Client: The target is human C-X-C motif chemokine 13: VLEVYYTSLRCRCVQESSVFIPRRFIDRIQILPRGNGCPRKEIIVWKKNKSIVCVDPQAEWIQRMMEVLRKRSSSTLPVPVFKRKIP

The starting minibinder is: QNPWVRRLRSRYRRMKRKGSKGTIFVEMRIGGISIEFLLPDPTESDVEEVVDFIEAHPNGVKNIRAQQ

Backbone model:
Amino acid sequence: VLEVYYTSLRCRCVQESSVFIPRRFIDRIQILPRGNGCPRKEIIVWKKNKSIVCVDPQAEWIQRMMEVLRKRSSSTLPVPVFKRKIP
Amino acid sequence: QNPWVRRLRSRYRRMKRKGSKGTIFVEMRIGGISIEFLLPDPTESDVEEVVDFIEAHPNGVKNIRAQQ
């Protein structure tokens, strides 16, 4: 059966890339969650040379970069955890 | 209390209470990179994910606005 129906998708990205982009080349990251006519999360990277890349949100490098960017700054480490003693 | 988190939640609640469509924009600068969250017709989960970023970088927010 040929595709006999389709939905009108409102995604900004047509193709997605998993190619690593070093942080120093990145100027701006735009993040759009799934929804509103697009079934997938979109991550759009604007490079300093003005090129624009749609990044596959499942690519390992972008997930790690976003984790690093979200997890910021000073944290107070808890006291060292010793092995539990018998109560 | 972080005033940007309060502002983001306020924009979201107003949008949902009125039943209006719209987009919430959150602009942050983290580690030399501009990060823009574009939230068309957001869910509560979408908003709370952004809240996590704001709480991790309370001085990194540049702007929060809503457009209809």

Consultant: Every structure and binding outcome discussed here is computed rather than measured.

Client: Does a binder variant with I to L at position 35, E to L at 36 and F to I at 53 keep, gain or lose binding?

Consultant: It is predicted to lose a great deal. Originally, I35 and F53 touch the target's helix, while E36 forms a salt bridge with target R28. The variant has no reliable pose, so no single substitution can be blamed.

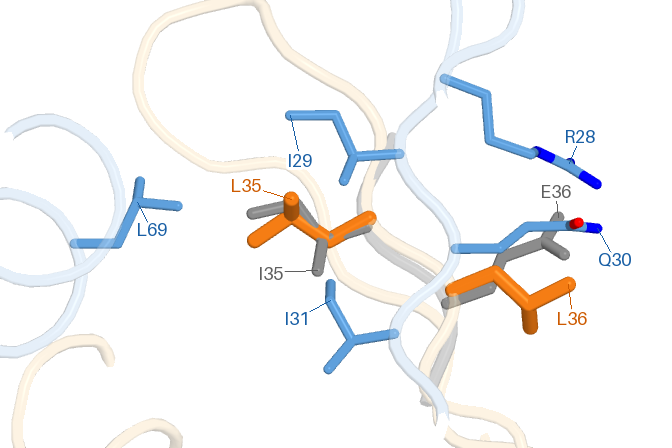
Substitutions I to L at 35 and E to L at 36 near target R28 and L69, with old side chains gray, new ones orange and target residues blue. In every panel, a dashed line is a polar contact in that particular model; the description keeps to bonds found in a majority of the models.

Client: Do D to N at position 46, H to N at 57 and A to V at 66 weaken or strengthen the grip?

Consultant: Neither, the predicted grip is essentially unchanged. Although the pose shifts, binder N46 still meets target P33, N57 still hydrogen-bonds to target L69's backbone, and V66 makes no lasting contact. The starting design remains the incumbent.

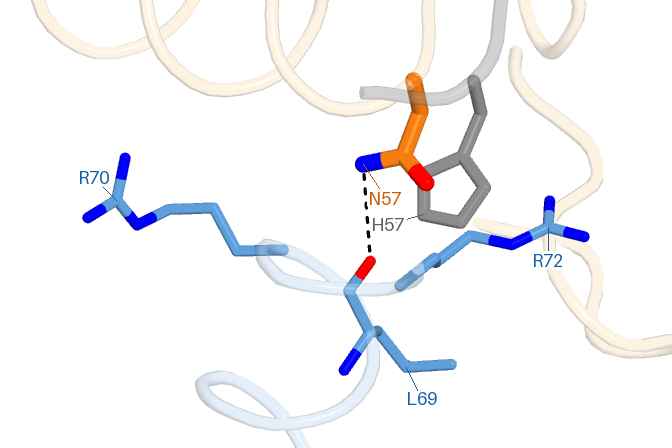
H to N at 57, near target L69, R70 and R72.

Client: Does L to I at position 38 weaken binding?

Consultant: No, it strengthens predicted binding and becomes the incumbent. Both residues touch target Q30 and L32 and pair with target I31's backbone, so the contacts don't explain the gain. Isoleucine, branched near the backbone, favors strands and may steady this pairing.

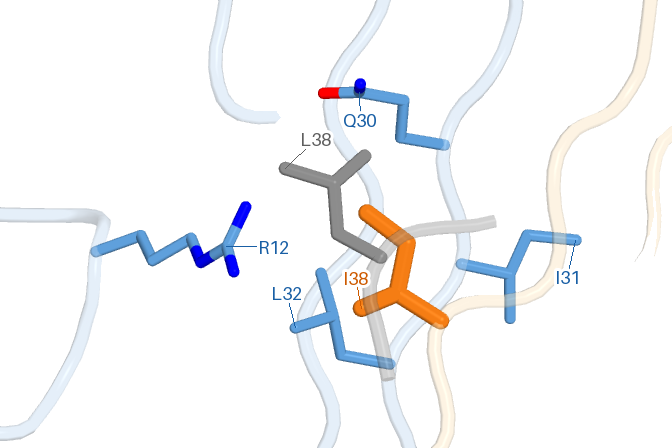
L to I at 38, near target Q30, I31 and L32.

Client: Is D to N at position 41 expected to keep, gain or lose binding?

Consultant: Expected to keep it. This loop residue goes from grazing target N36 to hydrogen-bonding with it, without evident benefit. The incumbent stays.

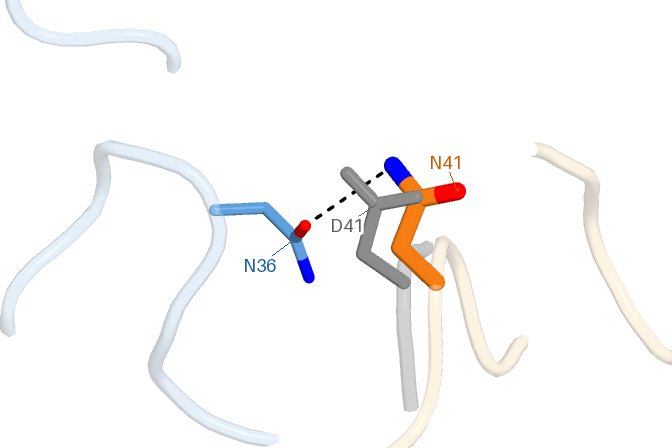
D to N at 41, near target N36.

Client: Do G to L at position 31, S to T at 34 and A to G at 56 loosen or tighten the grip?

Consultant: They tighten the modelled grip slightly, and all three carry forward. Binder L31 trades a backbone hydrogen bond to target R23 for nonpolar contact with L69. T34 adds backbone pairing with target D27, while G56 gives up a bond to target S73. Their contributions can't be separated here.

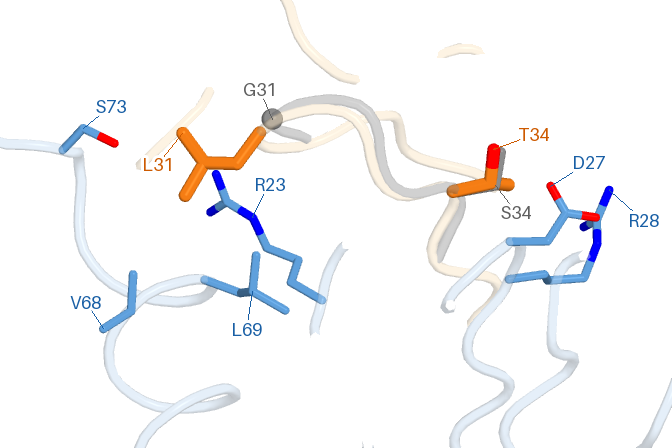
G to L at 31 and S to T at 34, near target R23, D27 and L69.

Client: Do L to M at position 31, I to N at 33 and L to I at 39 weaken binding?

Consultant: Yes, they are predicted to, so the incumbent stands. Binder M31 and I39 retain their partners, but N33 replaces packing against target R23 and I29 with hydrogen bonds to R23 and I26. Those may compensate poorly for lost nonpolar contact.

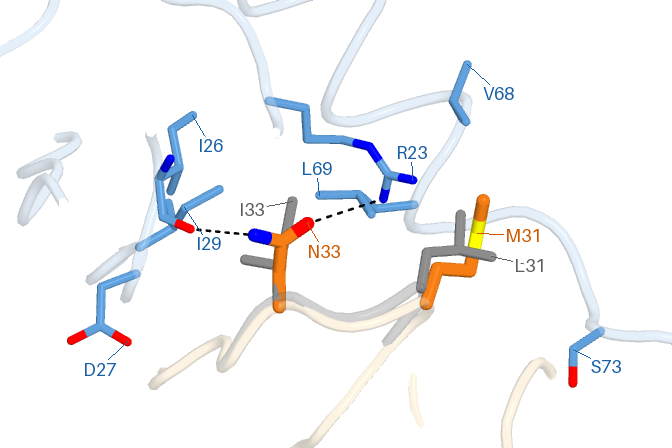
L to M at 31 and I to N at 33, near target R23, I26 and I29.

Client: With F to L at position 25, F to W at 53 and H to N at 57, is binding kept, gained or lost?

Consultant: A slight gain is predicted, making this the incumbent. The larger W53 ring keeps target M66, L69 and R70 and also reaches I31. Binder N57 bonds to the backbone of target L69 and R70 instead of L69 and K71. Binder L25 has no stable contact.

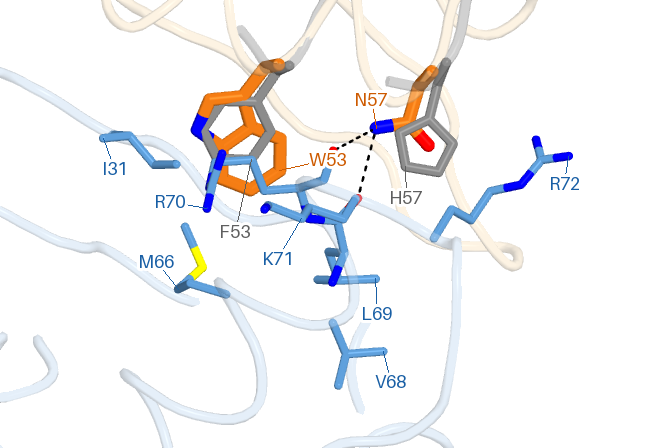
F to W at 53 and H to N at 57, near target I31, M66, L69 and R70.

Client: Does W to F at position 53 alone weaken or strengthen the grip?

Consultant: Neither, by prediction, and W53 stays. Phenylalanine lets go of target I31 and M66 but still covers L69 and R70, suggesting that tryptophan's extra reach is dispensable.

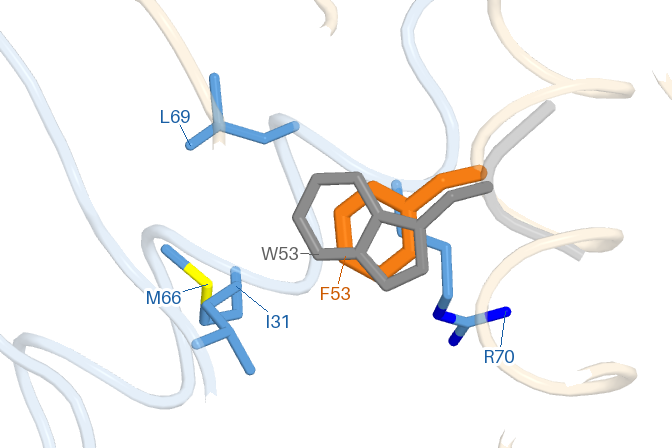
W to F at 53, near target I31, M66, L69 and R70.

Client: Do T to F at position 34, F to M at 37 and W to Y at 53 weaken binding?

Consultant: Yes, predicted binding falls sharply, and none is kept. Positions 34 and 37 retain their partners, while Y53 loses target I31 and L69 and hydrogen-bonds to M66's backbone. The pose shifts, and binder E49 loses its salt bridge to target K41. A hydroxyl may suit this patch poorly, but tyrosine isn't tested alone.

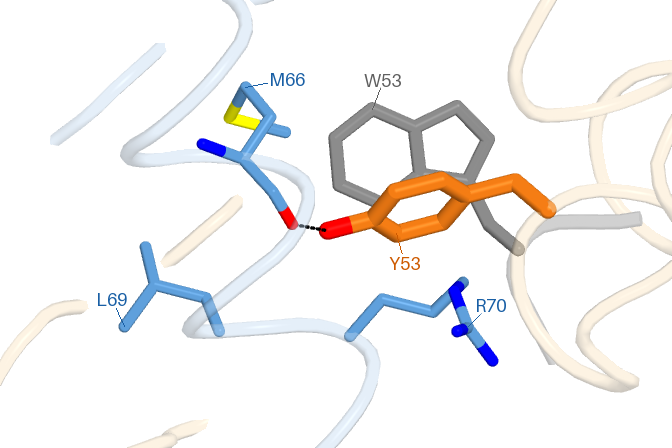
W to Y at 53 near target M66, L69 and R70, with the old binder overlaid on the new pose.

Client: Should I expect L to D at position 31, I to Q at 38 and W to E at 53 to keep, gain or lose binding?

Consultant: Expect a large loss, leaving the incumbent in place. Binder D31 forms a salt bridge with target R23, and Q38 and E53 hydrogen-bond to target R12 and S73, respectively. However, positions 31 and 53 abandon the target's helix, and that lost packing probably outweighs the polar gains.

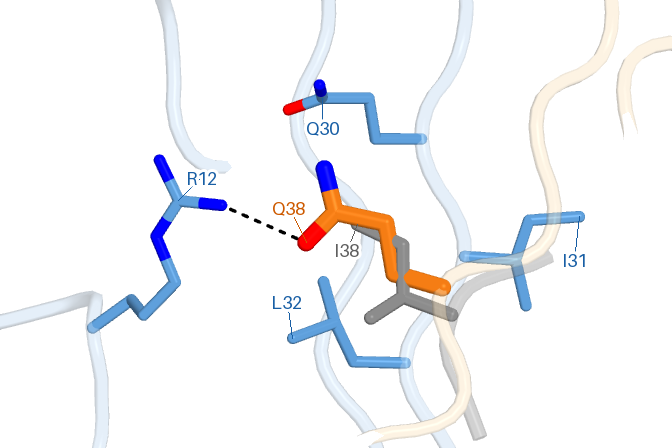
I to Q at 38, near target R12, Q30 and L32.

Client: Do T to W at position 34, W to V at 53 and N to A at 57 weaken or strengthen the grip?

Consultant: They weaken the computed grip and are dropped. Binder W34 preserves the strand pairing, but the small V53 reaches only target R70, and A57 lacks the amide that bonds to the target's backbone.

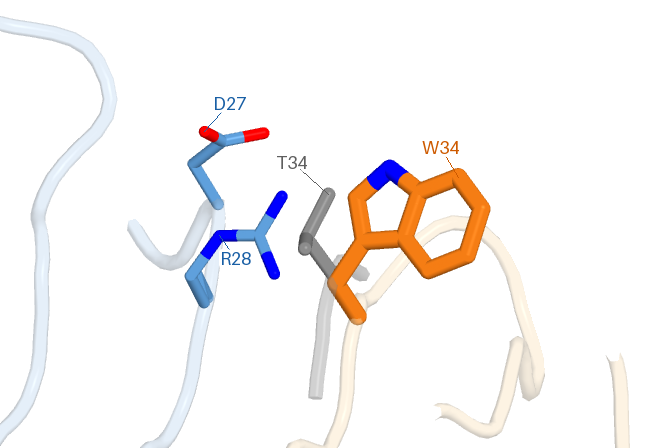
T to W at 34, near target D27 and R28.

Client: Do L to G at position 31, D to E at 46 and W to I at 53 weaken binding?

Consultant: Yes, severely in the prediction, so the incumbent holds. The pose moves, G31 has no steady partner, and I53 loses target I31, M66 and L69. New contacts with target P80 and F82 apparently don't compensate.

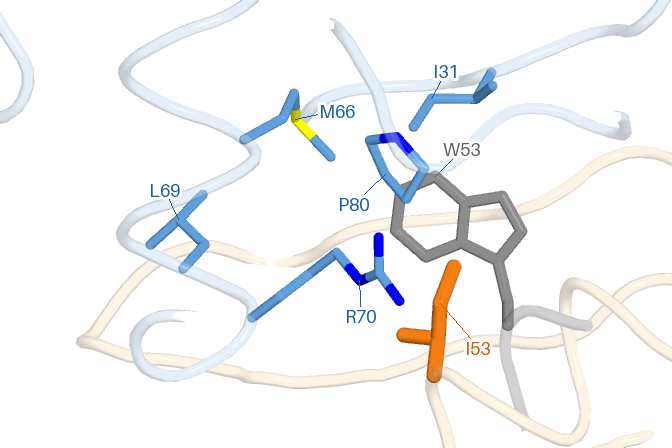
W to I at 53, near target M66, L69, R70 and P80.

Client: Does the variant with T to L at position 34, F to V at 37 and I to M at 38 keep, gain or lose binding?

Consultant: It is predicted to lose heavily and is set aside. Backbone pairing survives, but M38 exchanges target Q30 for R12, and binder E36 loses its salt bridge. V37 still touches target I31, perhaps covering it less well than a ring. These modest changes only partly explain the drop.

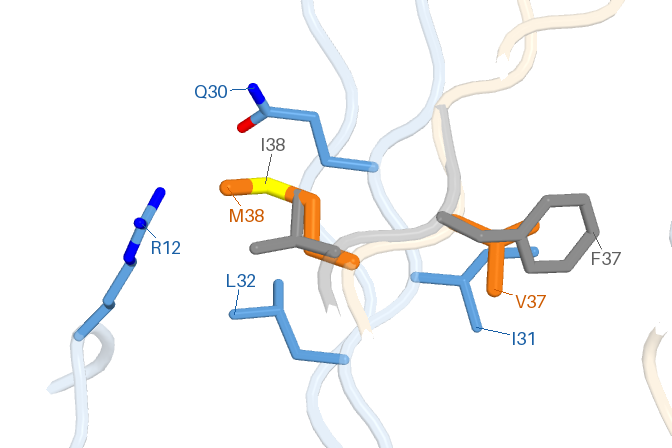
F to V at 37 and I to M at 38, near target R12, Q30, I31 and L32.

Client: Do I to Q at position 33, F to I at 37 and D to T at 41 loosen or tighten the grip?

Consultant: They loosen the modelled grip, so the incumbent remains. Binder I37 hardly reaches target I31, and Q33 stops packing against target R23 and R28. New hydrogen bonds from Q33 and T41 seem insufficient replacements.

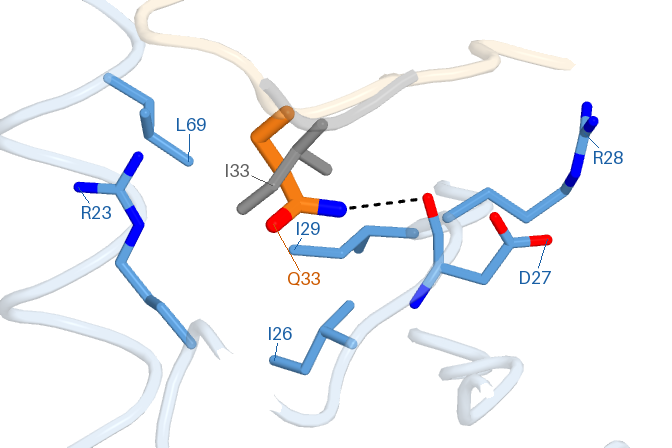
I to Q at 33, near target R23, I26, D27 and I29.

Client: Do G to K at position 19, T to S at 34 and D to N at 41 weaken binding?

Consultant: No, predicted binding looks unaffected, and the incumbent stays. Binder S34 pairs with target D27 and I29 just as threonine does, N41 bonds to target N36, and K19 finds no consistent partner.

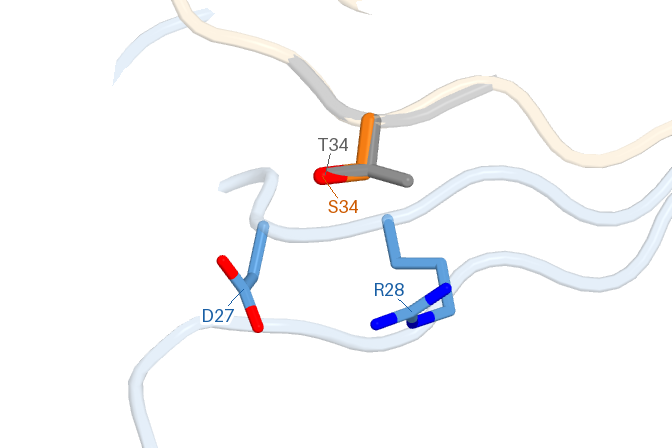
T to S at 34, near target D27 and R28.

Client: Does W to I at position 53, on its own, keep, gain or lose binding?

Consultant: It is expected to lose binding, so W53 is retained. Isoleucine leaves target I31, M66, L69 and R70 and merely brushes S73. Since phenylalanine is tolerated, this patch seems to need the reach of a broad nonpolar ring.

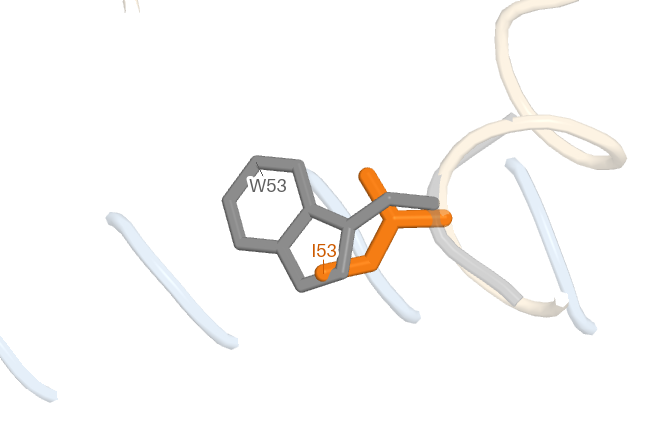
W to I at 53, with the old binder overlaid on the new pose.

Client: Does L to G at position 31 weaken or strengthen the grip?

Consultant: Neither, the predicted grip is about the same, and L31 stays. Glycine swaps packing against target R23, L69 and R72 for a backbone hydrogen bond to R23, so the leucine appears optional.

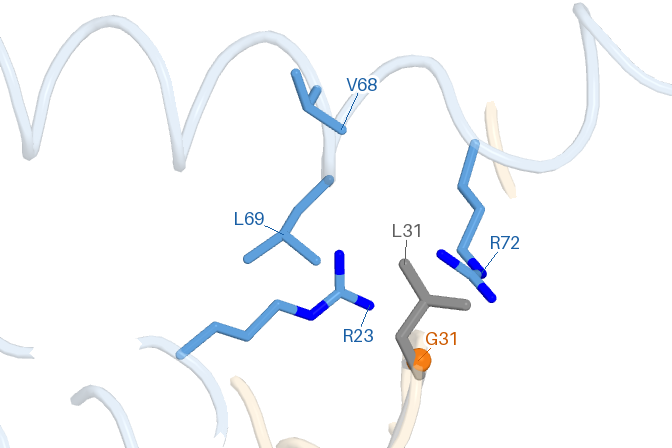
L to G at 31, near target R23, L69 and R72.

Client: Does E to F at position 36 weaken binding?

Consultant: No, computed binding looks unaffected, and the incumbent keeps E36. Phenylalanine forfeits the salt bridge but lies against target R28 and Q30, preserving backbone bonds to I29 and I31. The pairing may matter more than the charge.

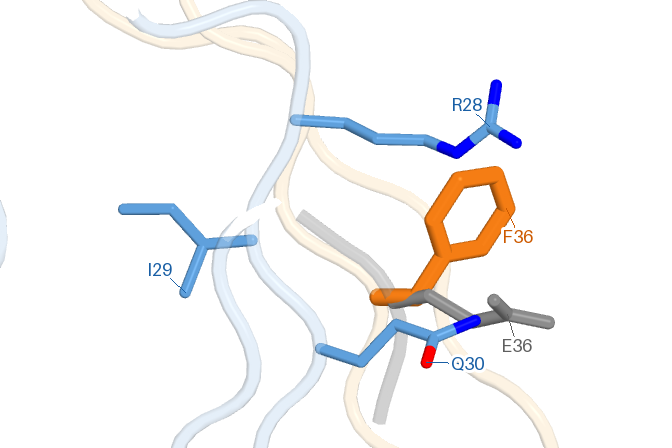
E to F at 36, near target R28, I29 and Q30.

Client: Which design is best overall?

Consultant: The incumbent, carrying L25, L31, T34, I38, W53, G56 and N57, is predicted to bind far better than the start, with a confidently modelled interface: QNPWVRRLRSRYRRMKRKGSKGTILVEMRILGITIEFILPDPTESDVEEVVDWIEGNPNGVKNIRAQQ

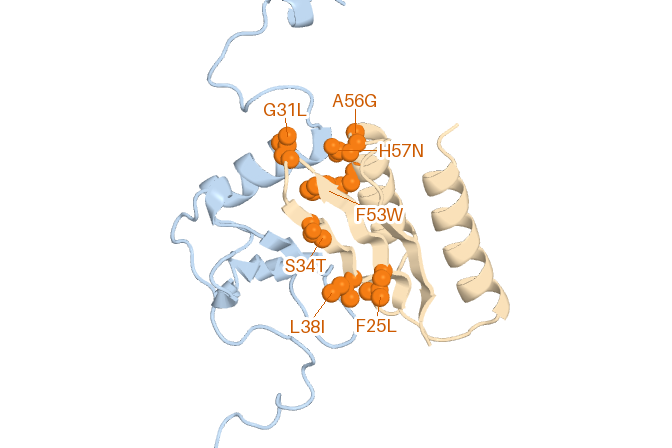
The final complex, with the target pale blue, the binder pale orange and side chains that differ from the start as orange spheres.

Client: What does this target want from a binder?

Consultant: The predictions favor a binder strand, positions 33 to 38, pairing with target D27, I29 and I31. Isoleucine at 38 has the clearest support. Nonpolar I33 and aromatic F37 look worth keeping, though that evidence comes from combined substitutions. Against the target's helix, around L69 and R70, the predictions favor tryptophan or phenylalanine at binder position 53, with a hydrogen-bond donor such as asparagine at 57.

There is latitude for leucine or glycine at 31, threonine or serine at 34, and glutamate or phenylalanine at 36. The predictions argue against removing the ring at 53 or trading nonpolar packing for extra polar bonds.